# Side-chain swaps in a minibinder against a bacterial cold shock domain

The target is a cold shock domain-containing protein from bacteria.

Target sequence: MSGTNGTNGNHLKGRVKWFNDQKGFGFITRENSPDVFVHHSAIRMEGFRTLREGEEVQFELLESPKGLQAVNVSRPD

Starting binder sequence: SLNLAAVSRSFIRAAARFLNSKGQGFSEDVESEEDLFILVMAAGYFYKKDPRRAARFLSPENIRELERLYDRMSQ

Folding the sequences together gives this model.
């Protein structure tokens, strides 16, 4: 079964270092990897569009001219 | 929100170079206030984690401006 993106099975885990609800962005930390920016529009969760400091999340990594970004951010399964 | 015209191009280039030394992959040609916002927030975040590396790329004046912008936007 083919997926709709190129990140199938590439779910990374991290912990929210900081998230600003008013501005809608924050950072996710990982062991032995660069920290990753997250914008609220990349959060794929019913019931909330925000993250809490210390919360464990899963996400996919996007590399772009605008830096590293986390996309499809959700609660871990 | 940030005003792109009010932030010097030399600051933007220095911040991008610092971020790229941290593996972030930023363009030095920031053309929108949305992209400037992301650059400033990332630079401030990584500056607090590694101020000595930041000082290799950012002048003392650049660091004071970064701290001001980051603190205002991250409160």
């Amino acid at each position: 079964m083919s997926g709709t993106n190129g990140t199938n099975g590439n779910h990374l885990k991290g912990r929210v270092k900081w998230f600003n609800d008013q501005k809608g962005f924050g950072f996710i930390t990982r062991e032995n990897s660069p920290d990753v920016f997250v914008h609220h529009s990349a959060i794929r969760m019913e019931g909330f569009r925000t993250l809490r400091e210390g919360e464990e999340v899963q996400f996919e990594l996007l590399e772009s001219p605008k830096g590293l970004q986390a996309v499809n951010v959700s609660r871990p399964d | 929100s940030l005003n792109l015209a009010a932030v010097s191009r030399s600051f933007i280039r220095a911040a991008a170079r610092f971020l790229n030394s941290k593996g972030q992959g930023f363009s030095e040609d920031v053309e929108s206030e949305e992209d400037l916002f992301i650059l400033v927030m990332a630079a401030g975040y990584f500056y607090k984690k590694d101020p000595r590396r930041a000082a290799r790329f950012l002048s003392p004046e650049n660091i004071r401006e970064l701290e001001r912008l980051y603190d205002r936007m991250s409160q």

All structures and binding changes here are computational predictions, not experimental observations.

## Step 1: Lys49Gln

Under Lys49Gln, the interface is predicted to become stronger. In the binder's second helix, Lys49 forms a salt bridge with target Asp35, and glutamine replaces it with a hydrogen bond. A neutral partner may suffice because exposed charge pairs often gain little over contact with water. This variant becomes the baseline.

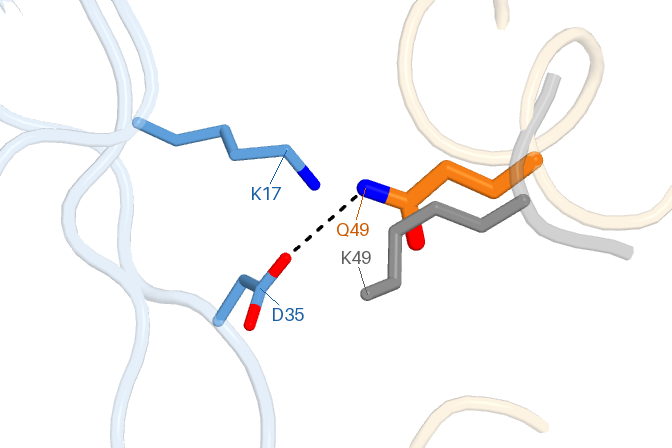
Lys49Gln near target Lys17 and Asp35, with the old side chain gray, the new one orange and target residues blue. Only one of the repeated predictions is pictured each time, with dashes for its possible hydrogen bonds; some don't hold up in repeat predictions, and the text doesn't count them.

## Step 2: Gly25Gln

The Gly25Gln variant performs far worse than the baseline in the prediction. Binder Gly25 sits in a loop that grazes target Ser64, Pro65 and Gly67. With glutamine, no reliable bound arrangement emerges. The loop may need glycine's small size or backbone freedom, and glycine stays.

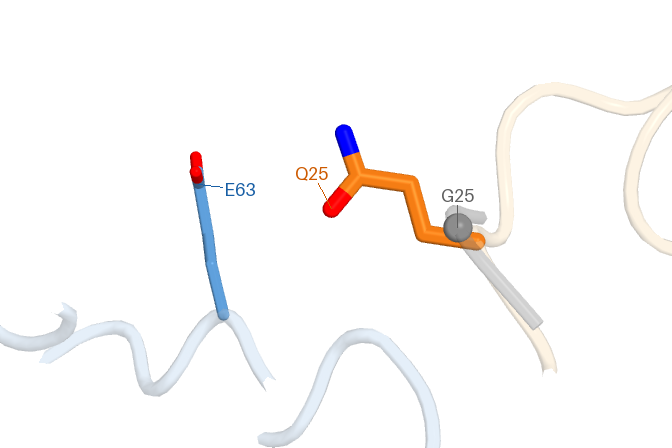
Gly25Gln beside target Glu63.

## Step 3: Tyr70Glu

There is reason to expect that Tyr70Glu weakens binding. Tyr70, in the binder's fourth helix, brushes target Trp18, whereas glutamate finds no lasting partner. The backbone hydrogen bond from binder Ser74 to target Asn20 also disappears. The ring may help position this helix, so tyrosine is retained.

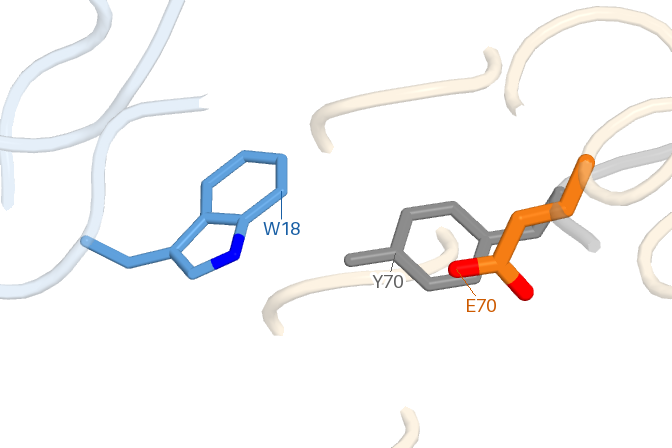
Tyr70Glu beside target Trp18.

## Step 4: Gly23Val

With Gly23Val, the modelled interface becomes much weaker. The binder's loop glycine lies lightly against target Pro34 and Leu68, and the valine variant cannot be placed with confidence. A branched side chain plausibly crowds this approach or restricts the loop's shape. The swap is dropped.

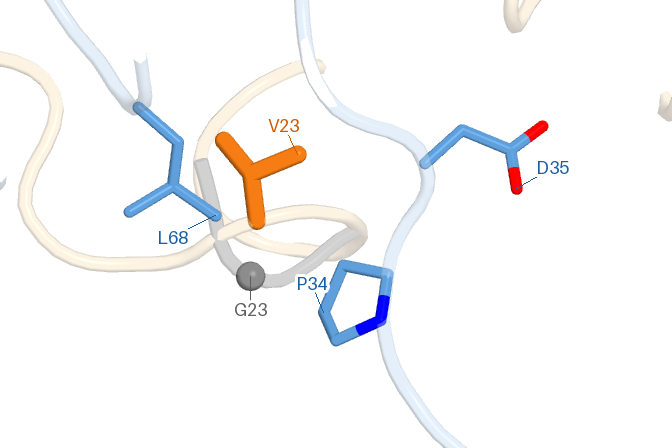
Gly23Val laid onto the earlier design's pose, with target Pro34, Asp35 and Leu68.

## Step 5: Tyr45Pro

Against the target, Tyr45Pro is predicted to fare far worse than the baseline. Tyr45, in the binder's second helix, rests against target Lys17, Phe27 and Asp35 and hydrogen-bonds to that aspartate. Proline leaves no dependable binding mode. It removes both ring and hydroxyl and probably distorts the helix too. The baseline stands.

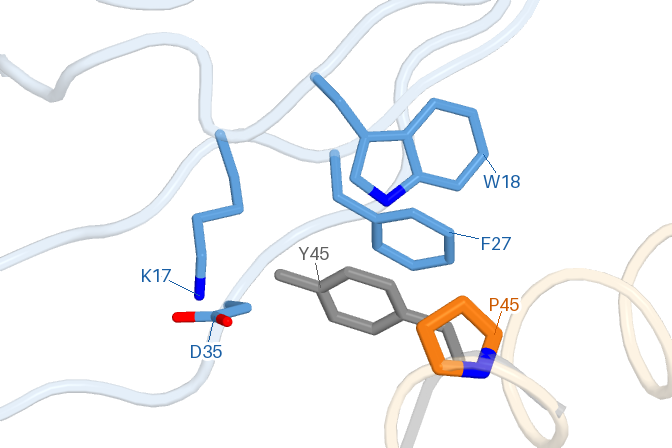
Tyr45Pro laid onto the earlier design's pose, with target Lys17, Trp18, Phe27 and Asp35.

## Step 6: Ala42Met

Ala42Met is expected to strengthen binding. From the binder's second helix, alanine reaches only target Phe27, while methionine also reaches target Phe37 and Gly67. Binder Gln24 gains a hydrogen bond to the backbone of target Leu68, though binder Phe26 loses contact with target Gly67. The flexible, nonpolar chain appears to fill spare room beside the aromatic rings. Met42 joins Gln49 in the baseline.

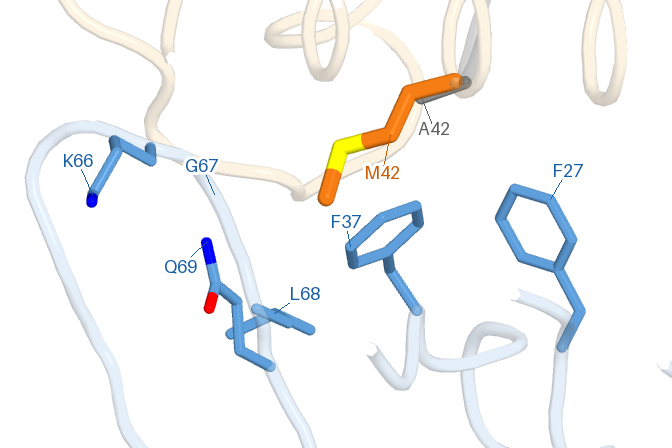
Ala42Met with target Phe27, Phe37 and the stretch from Lys66 to Gln69.

## Step 7: Gly23Met

Under Gly23Met, the computed interface becomes far weaker. Binder Gly23 now only skims target Leu68, and methionine leaves the complex without a trustworthy arrangement. Since branched valine and flexible methionine both do poorly, the loop seems to need glycine itself, which is kept.

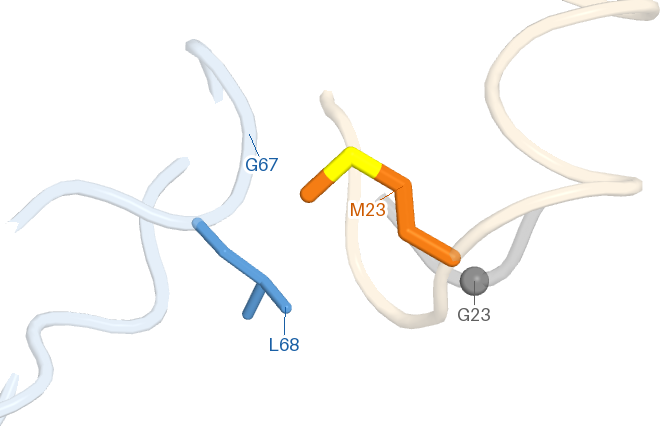
Gly23Met laid onto the earlier design's pose, with target Gly67 and Leu68.

## Step 8: Ser74Gln

The Ser74Gln variant is predicted to perform on par with the baseline. At the end of the binder's fourth helix, serine's backbone hydrogen bond to target Asn20 gives way to a faint contact. Binder Gln75 gains a backbone hydrogen bond to target Lys23, while binder Ile38 loses touch with target Phe37. These shifts may offset one another, and serine stays.

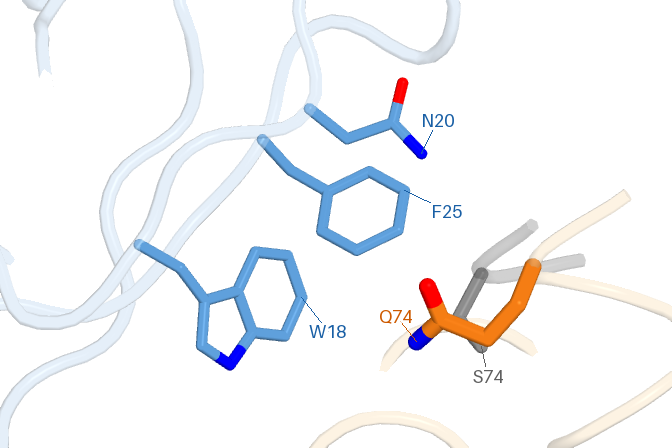
Ser74Gln near target Trp18, Asn20 and Phe25.

## Step 9: Met42Arg

There is reason to expect much weaker binding from Met42Arg. Binder Met42 nestles against target Phe27, Phe37 and Gly67, but the arginine variant yields no convincing complex. Burying a large charged group in this nonpolar space is probably too costly. Methionine remains.

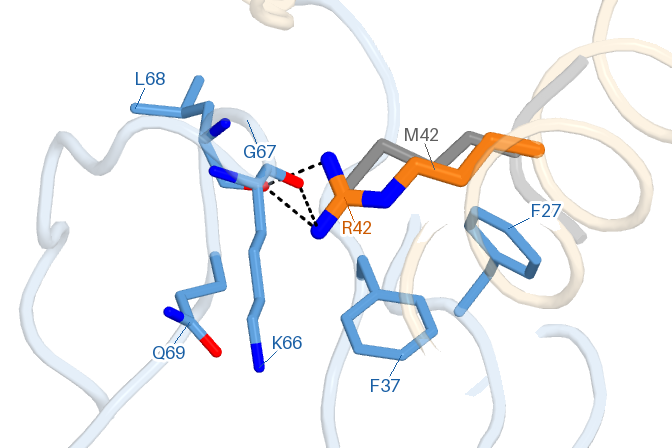
Met42Arg with target Phe27, Phe37 and Gly67.

## Step 10: Tyr45Lys

With Tyr45Lys, the interface is predicted to weaken sharply. The binder's tyrosine now contacts target Trp18 as well as Lys17, Phe27 and Asp35, still hydrogen-bonding to the aspartate. Lysine could in principle pair with that acid, yet no reliable placement results. Because lysine suits helices, this points to the missing ring as a problem shared with proline. The swap is set aside.

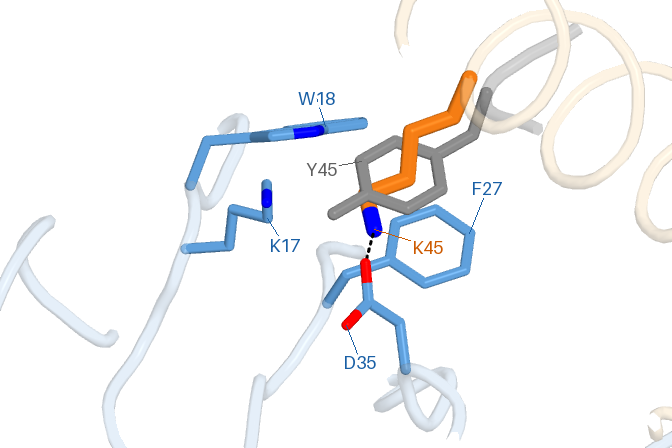
Tyr45Lys with target Lys17, Trp18, Phe27 and Asp35.

## Step 11: Gln24Ser

In the model, Gln24Ser performs worse than the baseline. Gln24, in the binder's loop, lies against target Leu68 and hydrogen-bonds to the backbones of target Asp35 and Leu68. Serine keeps only the main-chain pairing with Leu68, apparently being too short to bridge the two segments. Glutamine stays.

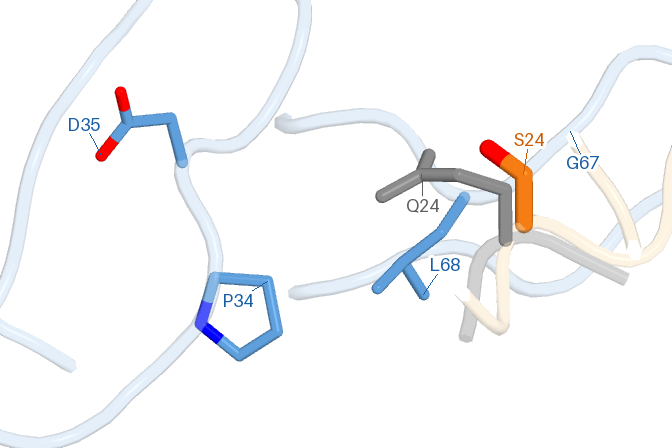
Gln24Ser near target Pro34, Asp35, Gly67 and Leu68.

## Step 12: Met42Gln

Met42Gln is expected to weaken binding. Glutamine keeps methionine's contact with target Phe37 and adds hydrogen bonds to the backbones of target Lys66 and Leu68, but gives up packing against target Phe27 and Gly67. Binder Gln24 also loses its bond to target Asp35. As with arginine, a polar group seems a poor substitute for nonpolar bulk, so the baseline holds.

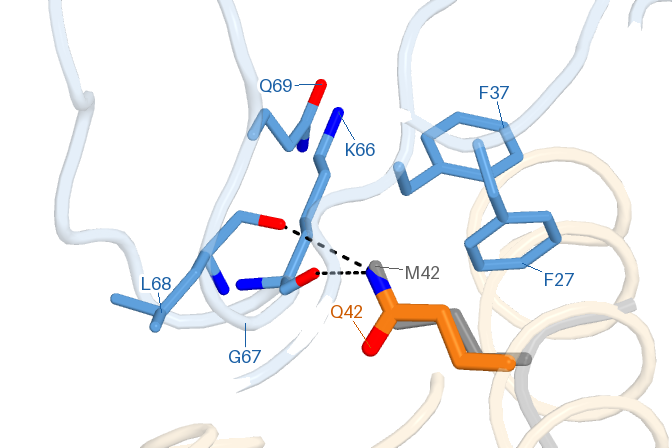
Met42Gln with target Phe27, Phe37, Lys66, Gly67 and Leu68.

## Step 13: Met41Ala

Under Met41Ala, the predicted interface becomes much stronger. Methionine in the binder's second helix touches only target Phe25, yet the smaller alanine touches target Phe37 as well. Binder Tyr45 gains a hydrogen bond to target Lys17, and binder Met73 comes against target Phe25. Removing bulk plausibly lets the helix settle closer to the aromatic surface. Ala41 enters the baseline alongside Met42 and Gln49.

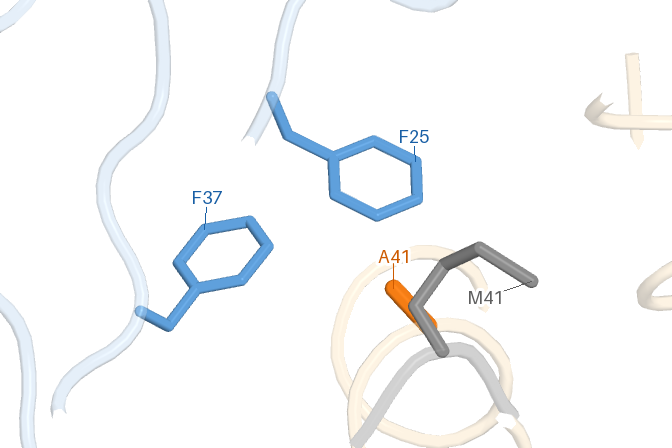
Met41Ala facing target Phe25 and Phe37.

## Step 14: Gln24Asn

The Gln24Asn variant is computed to perform far worse than the baseline. Asparagine keeps a hydrogen bond to the backbone of target Leu68, but loses glutamine's packing there and its bond to target Asp35. Binder Met42 slips off target Phe27 and binder Tyr45 stops packing against target Lys17, although binder Ser74 regains its bond to target Asn20. As with serine, reach seems to be lacking, and Gln24 is retained.

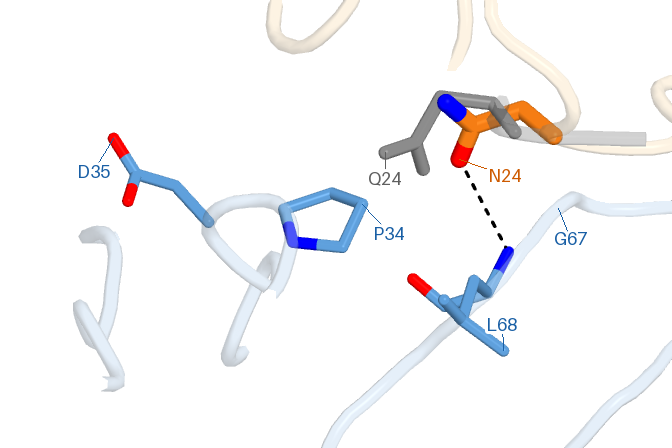
Gln24Asn near target Pro34, Asp35, Gly67 and Leu68.

## Step 15: Asp29Glu

There is reason to expect that Asp29Glu leaves binding about the same. Neither acid at this binder loop position makes a persistent target contact, which may explain why length matters little. The hydrogen bond from binder Tyr45 to target Lys17 disappears without evident cost. Aspartate stays.

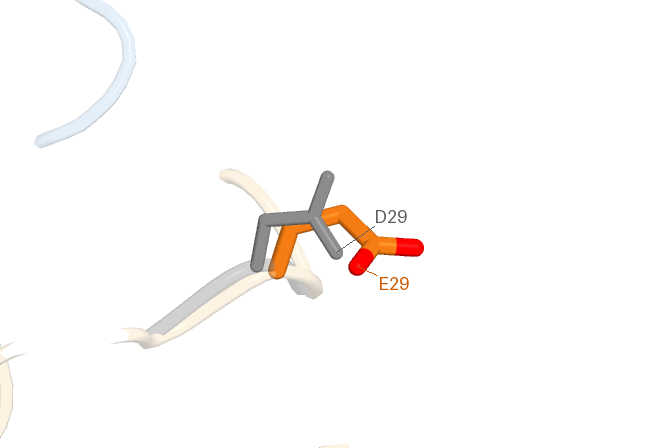
Asp29Glu, with no target residue close enough to draw.

## Step 16: Asp29Asn

With Asp29Asn, the modelled interface is neither clearly stronger nor weaker. Asparagine, like aspartate, stays clear of the target, and binder Tyr45 again loses its bond to target Lys17. The charge here appears dispensable, but the swap is not carried forward.

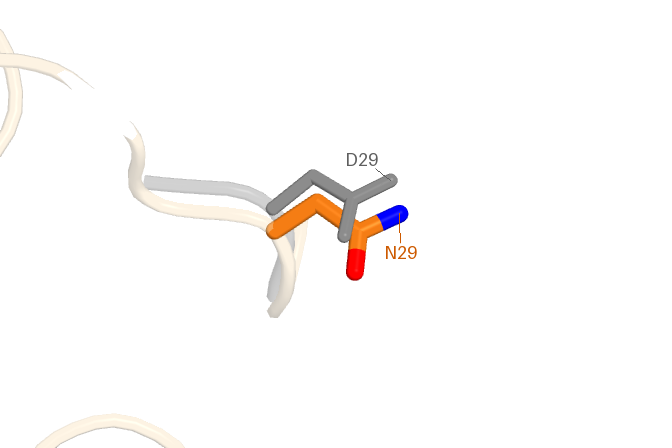
Asp29Asn, with no target residue near enough to show.

## Step 17: Tyr45Val

Tyr45Val is predicted to perform far worse than the baseline. Valine still meets target Trp18 and Phe27, but loses tyrosine's packing and hydrogen bonds with target Lys17 and Asp35. Binder Phe46 picks up target Phe27, while binder Ala41 loses target Phe37. Together with proline and lysine, this suggests that the site needs a broad ring with a polar tip. Tyrosine remains.

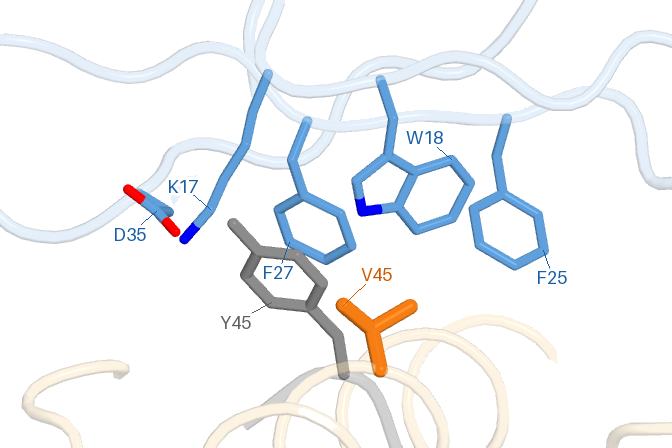
Tyr45Val with target Lys17, Trp18, Phe25, Phe27 and Asp35.

## Step 18: Phe26Trp

Phe26Trp is expected to leave binding essentially unchanged. Either ring in the binder's loop leans against target Lys66, so the larger one seems to add nothing. The bond between binder Tyr45 and target Lys17 vanishes once more, suggesting that it does not by itself explain the gain from Met41Ala. Phenylalanine stays.

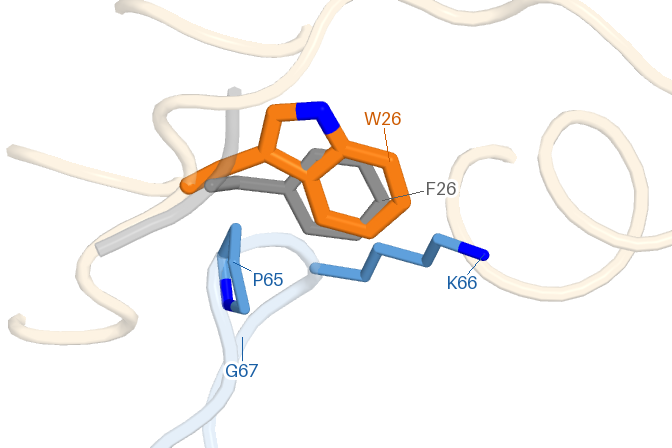
Phe26Trp beside target Pro65, Lys66 and Gly67.

## The final design

The best design carries Met41Ala, Ala42Met and Lys49Gln. It is predicted to bind far better than the starting design, with a confidently modelled interface.

Final binder sequence: SLNLAAVSRSFIRAAARFLNSKGQGFSEDVESEEDLFILVAMAGYFYKQDPRRAARFLSPENIRELERLYDRMSQ

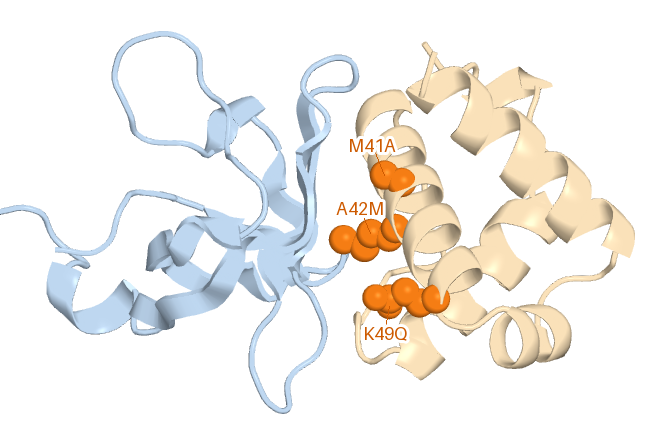
The final complex, with the target pale blue, the binder pale orange and side chains that differ from the start as orange spheres.

## What this target wants from a binder

The predictions favor a helix fitted closely over the target's aromatic strand residues Trp18, Phe25, Phe27 and Phe37. On the binder, that means small alanine at 41, flexible nonpolar methionine at 42, and tyrosine at 45, covering the rings while hydrogen-bonding to target Asp35. Glutamine at 49 is preferred to lysine as another partner for that aspartate.

They also favor a binder loop with glycines at 23 and 25 flanking Gln24, which is long enough to link the backbones of target Asp35 and Leu68. Binder Ser27 against target Pro65, binder Asp35 paired with target Lys66, and binder Phe37 and Ile38 on the aromatic surface support the modelled interface, though no swap tests them.

The predictions argue against replacing either glycine, shortening Gln24, restoring bulk at 41, putting polar or charged groups at 42, or giving up the tyrosine at 45 or 70. Binder positions 26, 29 and 74 tolerate the swaps tried, without predicted benefit.